User: What is this target, and where does the binder sit on it?

Target: GGRAIAEWYAACGSRWLTVRMPSYAGMIGVSSKALVVRDLGPRWGACAPDGTITVHWAVLQLPAALVDLVLVHELCHLRAPGHGAAFRGLVRRTLPDADERERRFAEEEPELWRGAVR

Starting binder: NEEEEEELEQFFAFAMRFARNILGPEAAPEVKKIYKKAKSPEEFIEKLTELFDEAIDKYAKRKGSGDDDDDDASARR

Predicted structure:
Amino acid sequence: GGRAIAEWYAACGSRWLTVRMPSYAGMIGVSSKALVVRDLGPRWGACAPDGTITVHWAVLQLPAALVDLVLVHELCHLRAPGHGAAFRGLVRRTLPDADERERRFAEEEPELWRGAVR
Amino acid sequence: NEEEEEELEQFFAFAMRFARNILGPEAAPEVKKIYKKAKSPEEFIEKLTELFDEAIDKYAKRKGSGDDDDDDASARR
């Protein structure tokens, strides 16, 4: 059922993100412990205290540039906790057009389908 | 049955989004062809996985070479 869709996205998305993550991690100057793609409830991404980066499978419905935004946000938490000036500066340094991507994300987020995955 | 049909339609919509947004415009027609030919959700998922695995492997090889010109017409084939 819907579990199969989520599992498929988790598998394929994990592979794709694993290919993309090293470049961003290098730019930020961090190293994650692991990358997980799964159902994350109301959140799109998370950075656990042990260094595990999690991305909600439904994020992969977005254009690559917006998926990258989520990935970069979580990677930046490995170095700059919270959402203050240090964090925002790190995100902008990594993605110079971050403000534009955030605006686009806000526009697309309400339309993302994730409610029928059970 | 209706529940399987609904889930397959949702899976198709998700696959089309992934193809257009991540893999590039040429992947979307291939997803449609697989959907039309699939006799079951399992067959659809299997064929789709093969398509996307190949596309991701191709992307990984380009990324490893240091050339990242992937927003040009080359993404179309």

Advisor: The target is a YgjP-like metallopeptidase domain-containing protein from an unclassified Streptomyces, possibly just one domain of it. The site is largely helical: a hydrophobic stretch of Ile5, Trp8, Tyr9 and Trp16, with Arg15 and Arg20 alongside, plus the Leu60 to Ala64 segment and Trp113. The 77-residue minibinder meets it with its first and third helices. All structures and binding effects here are computed predictions, not laboratory measurements.

User: The first round changes the binder by Gln10Trp/Asn21Tyr. What happens?

Advisor: Predicted binding is about the same, so the starting sequence remains the working design. Trp10 rests against the target's Trp113, as glutamine does. Tyr21 still touches target Leu62 and Pro63 but gives up hydrogen bonds to the backbone of Gln61 and Ala64, while binder Arg17 switches its bond to the Gln61 backbone.

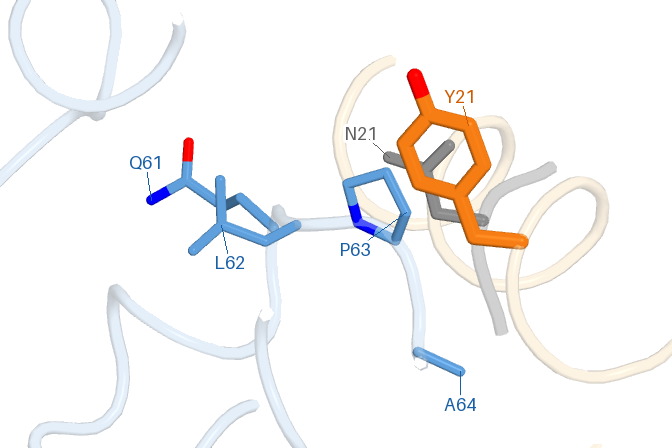
Asn21Tyr beside target Gln61 to Ala64, with the old side chain gray, the new one orange and target residues blue. Throughout, dashed lines are the polar contacts of just the one model drawn; only those that persist from model to model count as bonds in the text.

User: What about Arg17Phe/Asp53Thr?

Advisor: This is a far poorer predicted binder. In the working design, Arg17 hydrogen-bonds to target Gln61, and Asp53 forms a salt bridge with target Arg15. Neither replacement can make the same interaction, which may explain the drop, though the variant cannot be placed reliably.

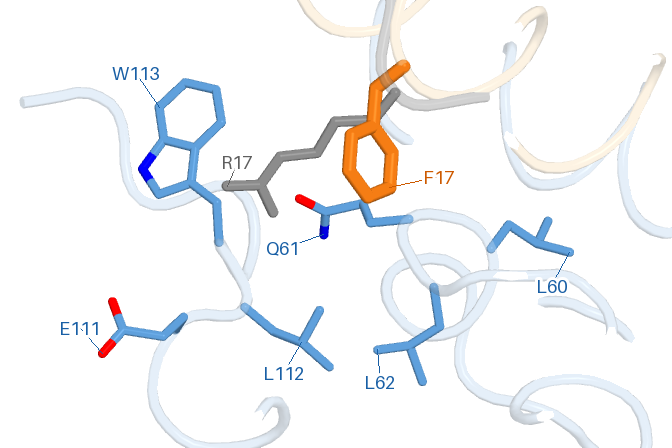
Arg17Phe with target residues including Gln61, Glu111 and Trp113.

User: And Phe14Tyr/Phe52Gln?

Advisor: It is predicted to bind worse, and its position is uncertain. Binder Phe14 normally lies among target Ile5, Tyr9, Trp57, Gln61 and Trp113, and binder Phe52 against target Trp8. Adding polarity to these mostly hydrophobic contacts is a plausible cost, but either change could be responsible.

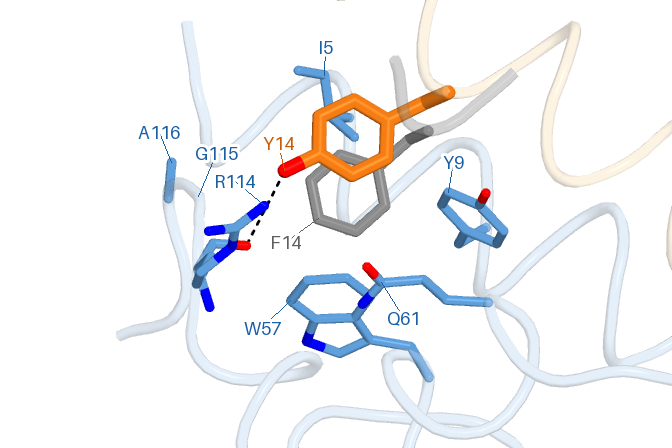
Phe14Tyr with target residues including Ile5, Tyr9, Trp57 and Gln61.

User: What does Ile56Ala do alone?

Advisor: Predicted binding is weaker. Ile56, on the binder's third helix, leans on target Arg15 and Trp16. No dependable arrangement emerges with alanine, which is probably too short to fill that space.

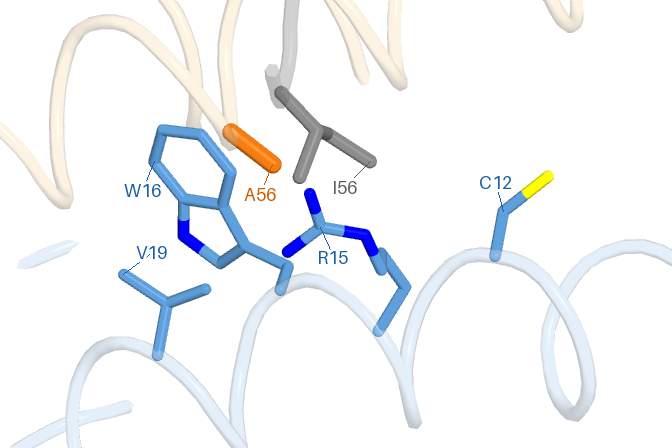
Ile56Ala with target Cys12, Arg15, Trp16 and Val19.

User: How does Asn21Met fare?

Advisor: It makes a poorer predicted binder. Methionine touches target Trp16 and Ala64 instead of Leu62 and Pro63, and the hydrogen bonds to the Gln61 and Ala64 backbone disappear. That exposed backbone seems to suit a small polar amide better.

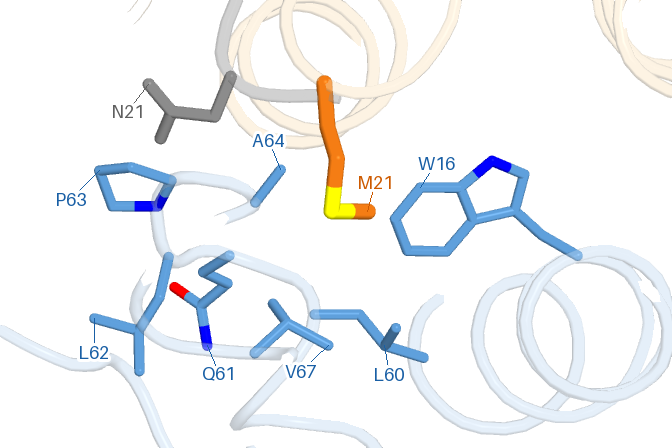
Asn21Met with target Trp16, Leu60 to Ala64, and Val67.

User: What comes of Phe14Leu/Arg17Lys?

Advisor: The pair is predicted to bind better and enters the working design. Leu14 loses target Trp57 but keeps the other contacts, including its backbone hydrogen bond to Tyr9. Lys17 preserves the bond to target Gln61, and binder Phe18 gains target Cys12 and Gly13. The smaller leucine may let the helix settle, although neither change is tested alone.

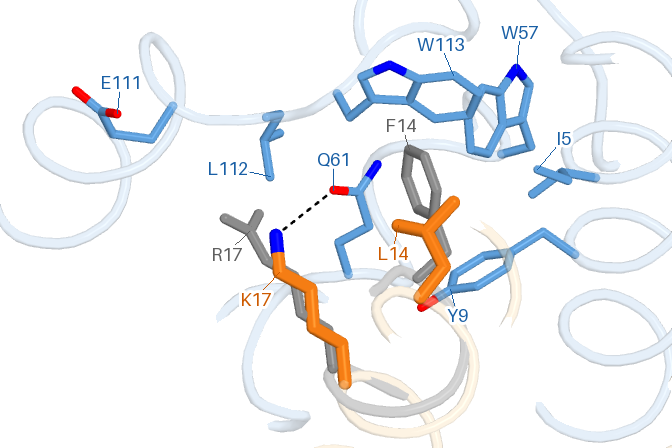
Phe14Leu/Arg17Lys with target residues including Ile5, Tyr9, Gln61 and Trp113.

User: From there, what about Leu14Tyr/Tyr59Val?

Advisor: Predicted binding weakens. Tyr14 loses contact with target Gln61. Val59 keeps target Trp16 but loses Val19 and the hydrogen bond to Arg20, which its side chain cannot form. The binder also shifts, making the two effects hard to separate.

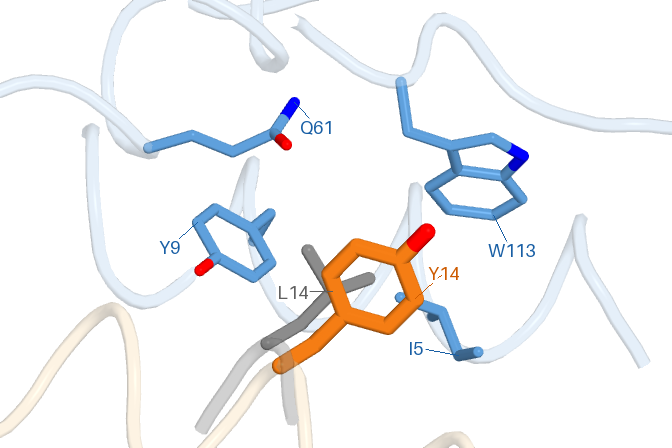
Leu14Tyr with target Ile5, Tyr9, Gln61 and Trp113.

User: And Ser74Arg?

Advisor: Predicted binding is essentially unchanged, and the change is not kept. This position on the binder's fourth helix has no lasting contact with the target as either residue.

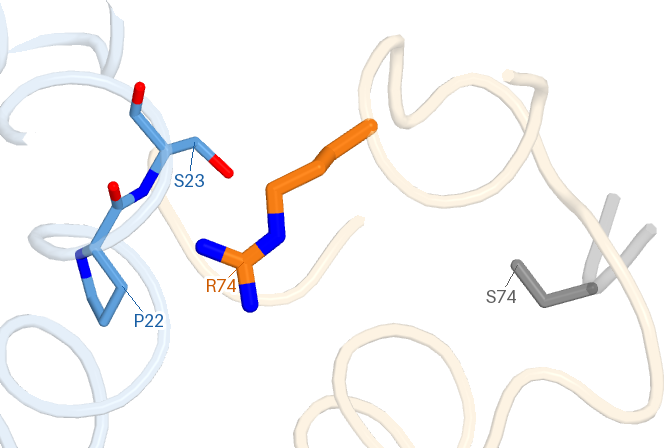
Ser74Arg with target Pro22 and Ser23, the old binder overlaid on the new pose.

User: What happens with Leu14Ile/Asn21Phe?

Advisor: The variant is predicted to bind far worse, with no trustworthy placement. Isoleucine branches closer to the backbone than leucine and may fit poorly by target Ile5 and Tyr9. Phenylalanine lacks the amide that binder Asn21 offers the target's backbone. Both explanations are inferences.

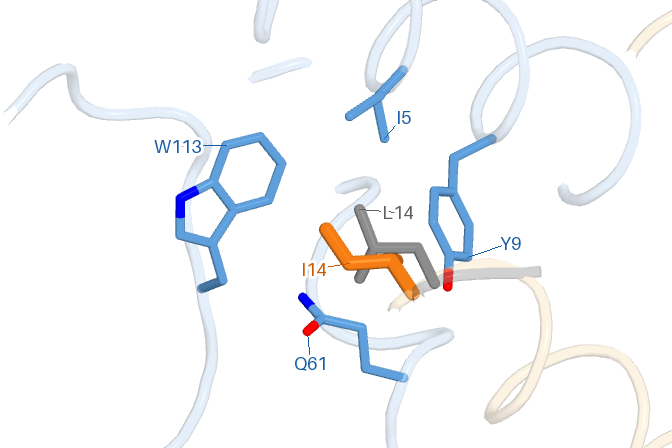
Leu14Ile with target Ile5, Tyr9, Gln61 and Trp113.

User: How about Lys17Ser/Tyr59Asp?

Advisor: Predicted binding is much weaker. Ser17 hydrogen-bonds to the backbone of target Gln61 but no longer lies against that residue. Asp59 only grazes target Trp16 and loses tyrosine's contacts with Val19 and Arg20. Despite its negative charge, it makes no salt bridge to Arg20, perhaps for lack of reach.

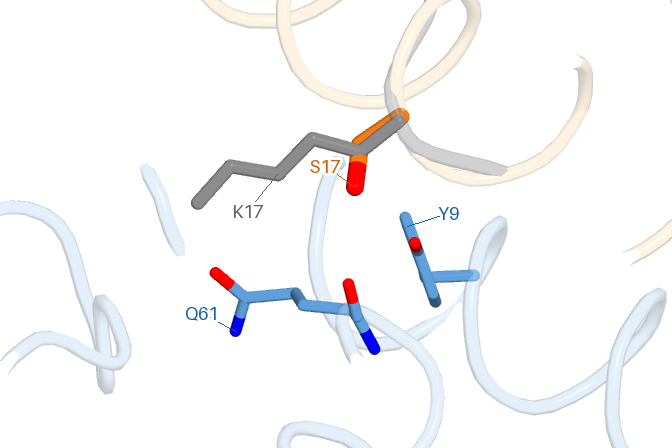
Lys17Ser with target Tyr9 and Gln61.

User: What does Glu6Gln/Asp53Arg give?

Advisor: A poorer predicted binder. Position 6 has no stable target contact either way. Arg53 replaces the salt bridge to target Arg15 with two positive charges close together, so repulsion is the likely cause. Binder Phe18 also loses target Leu60.

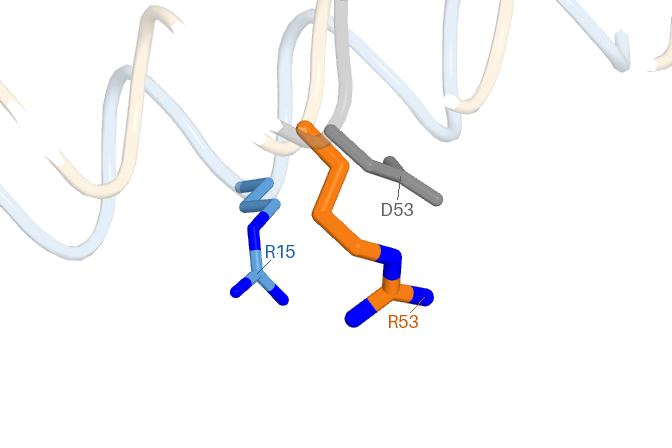
Asp53Arg with target Arg15.

User: And Phe11Tyr/Leu14Val?

Advisor: This round's variant is predicted to bind worse. Tyr11 gains a hydrogen bond to the backbone of target Gly1 but leaves Trp8, and the shorter Val14 no longer reaches target Gln61. The new bond apparently does not repay the lost packing.

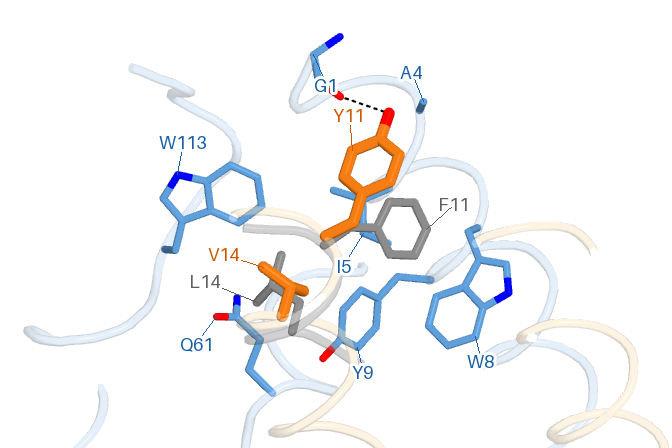
Phe11Tyr/Leu14Val with target residues including Gly1, Ile5, Trp8 and Gln61.

User: What about Ile56Thr?

Advisor: Predicted binding is weaker. Where isoleucine sits against target Arg15 and Trp16, threonine only brushes them and Val19. Together with the alanine result, this suggests the position needs hydrophobic bulk.

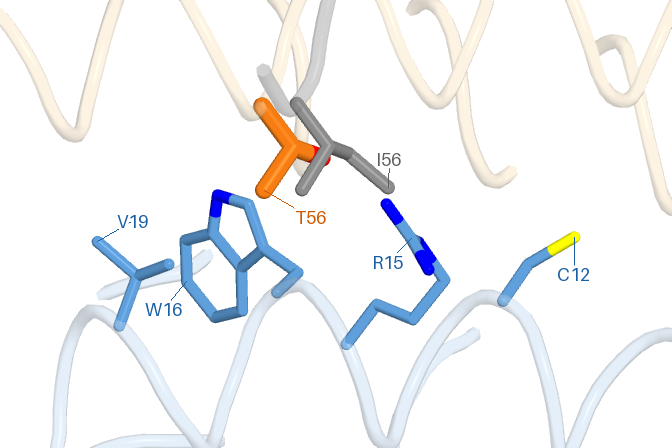
Ile56Thr with target Cys12, Arg15, Trp16 and Val19.

User: How does Ile22His/Ile45Lys do?

Advisor: It is a better predicted binder and becomes the working design. His22 keeps isoleucine's contacts with target Trp16 and Ala64 while adding hydrogen bonds to the backbone of Leu60 and Leu62, and one from its own backbone to Trp16. Lys45 lies against target Trp8, which isoleucine hardly reaches. Either change may help offset the hydrogen bonds lost from binder Lys17 to target Gln61 and from binder Asn21 to target Ala64.

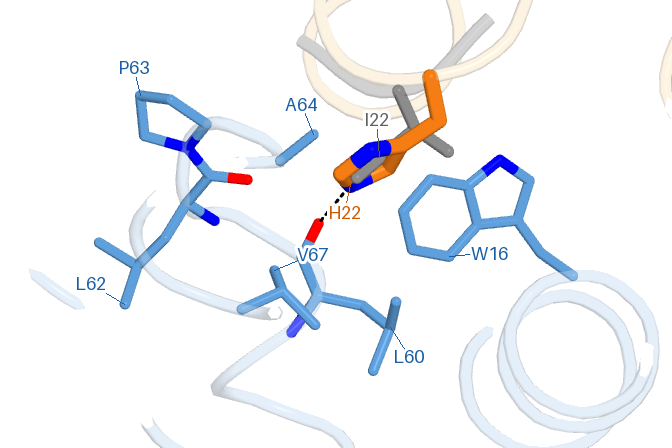
Ile22His with target residues including Trp16, Leu60, Leu62 and Ala64.

User: What follows from Glu6Asp/Leu14Asn?

Advisor: Much weaker predicted binding. Position 6 still has no steady partner. Asn14 hydrogen-bonds to target Tyr9 but loses Gln61 and Trp113, and binder Gln10 also parts from Trp113. A polar side chain in this largely hydrophobic spot is the probable problem.

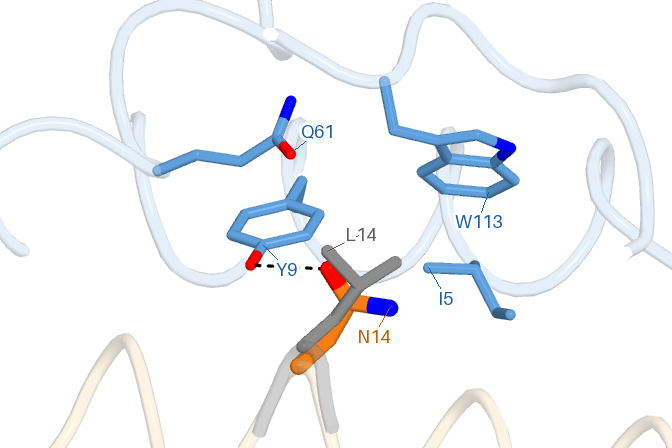
Leu14Asn with target Ile5, Tyr9, Gln61 and Trp113.

User: And Phe11Val?

Advisor: Predicted binding is stronger, so valine joins the working design. It touches target Ile5 and Trp8, just as phenylalanine does. Elsewhere, binder Glu7 and Ile56 gain contacts with target Ile5 and Trp16 respectively, and the backbone of binder Lys45 bonds to target Trp8. Binder Lys63 is no longer close to the like-charged target Arg20, though the binder's hydrogen bonds from Glu7 to target Gly1 and from His22 to target Trp16 are lost. The smaller side chain may let both helices seat more comfortably.

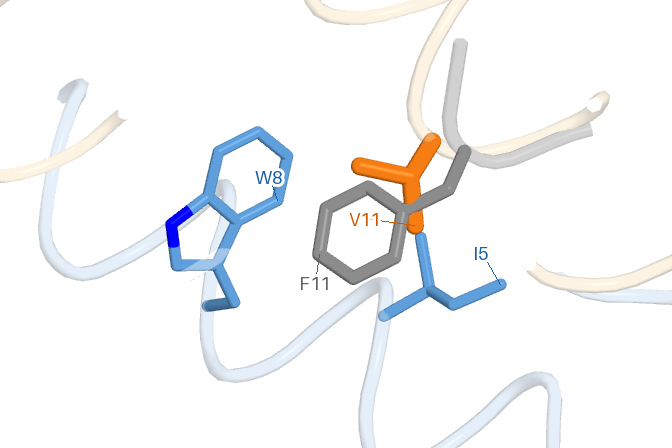
Phe11Val with target Ile5 and Trp8.

User: What about Glu9Ala/Arg77Ala?

Advisor: It is predicted to bind about equally well, and the working design stays as it is. Neither position, one in the first helix and one at the chain's end, consistently touches the target before or after.

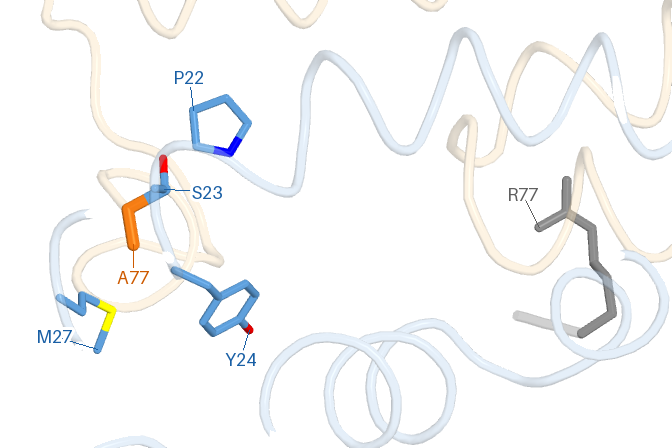
Arg77Ala with target Pro22, Ser23, Tyr24 and Met27, the old binder overlaid on the new pose.

User: Which design comes out best overall?

Advisor: The one carrying Phe11Val/Phe14Leu/Arg17Lys/Ile22His/Ile45Lys. It is predicted to bind far better than the start, with a confidently modelled interface.

Final binder: NEEEEEELEQVFALAMKFARNHLGPEAAPEVKKIYKKAKSPEEFKEKLTELFDEAIDKYAKRKGSGDDDDDDASARR

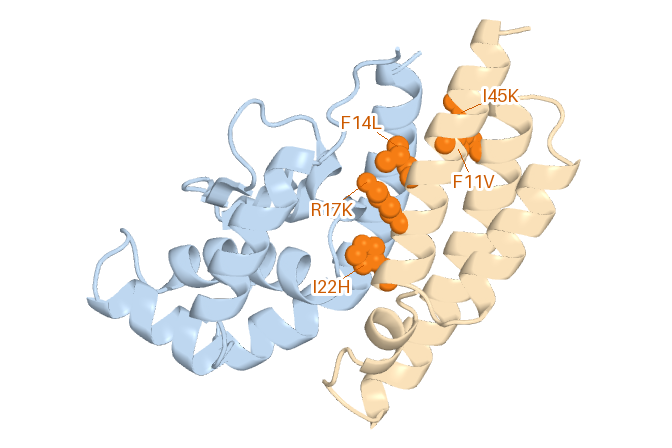
The whole final complex, with the target pale blue, the binder pale orange and side chains that differ from the start as orange spheres.

User: So what does this target want from a binder?

Advisor: On the binder's first helix, the predictions favor moderately sized hydrophobic side chains facing target Ile5, Trp8 and Tyr9: valine at 11 and leucine at 14, next to the broadly contacting Phe18. Toward target Leu60 to Ala64, they favor asparagine at 21 and histidine at 22, which hydrogen-bond to its backbone, and a long side chain such as lysine at 17.

On the third helix, binder Lys45, Leu48, Thr49 and Phe52 surround target Trp8. The favored designs also keep an acidic residue at 53 for target Arg15, a bulky hydrophobic one at 56 for target Trp16, and tyrosine at 59 for target Arg20. Evidence is cleanest at 11, 21 and 56, where changes occur alone; the other preferences rest on paired changes or contacts only.

The predictions argue against shrinking 56, replacing the amide at 21 with methionine, putting a positive charge at 53, shortening 59, or using polar or beta-branched residues at 14. Changes confined to positions away from the interface make little predicted difference.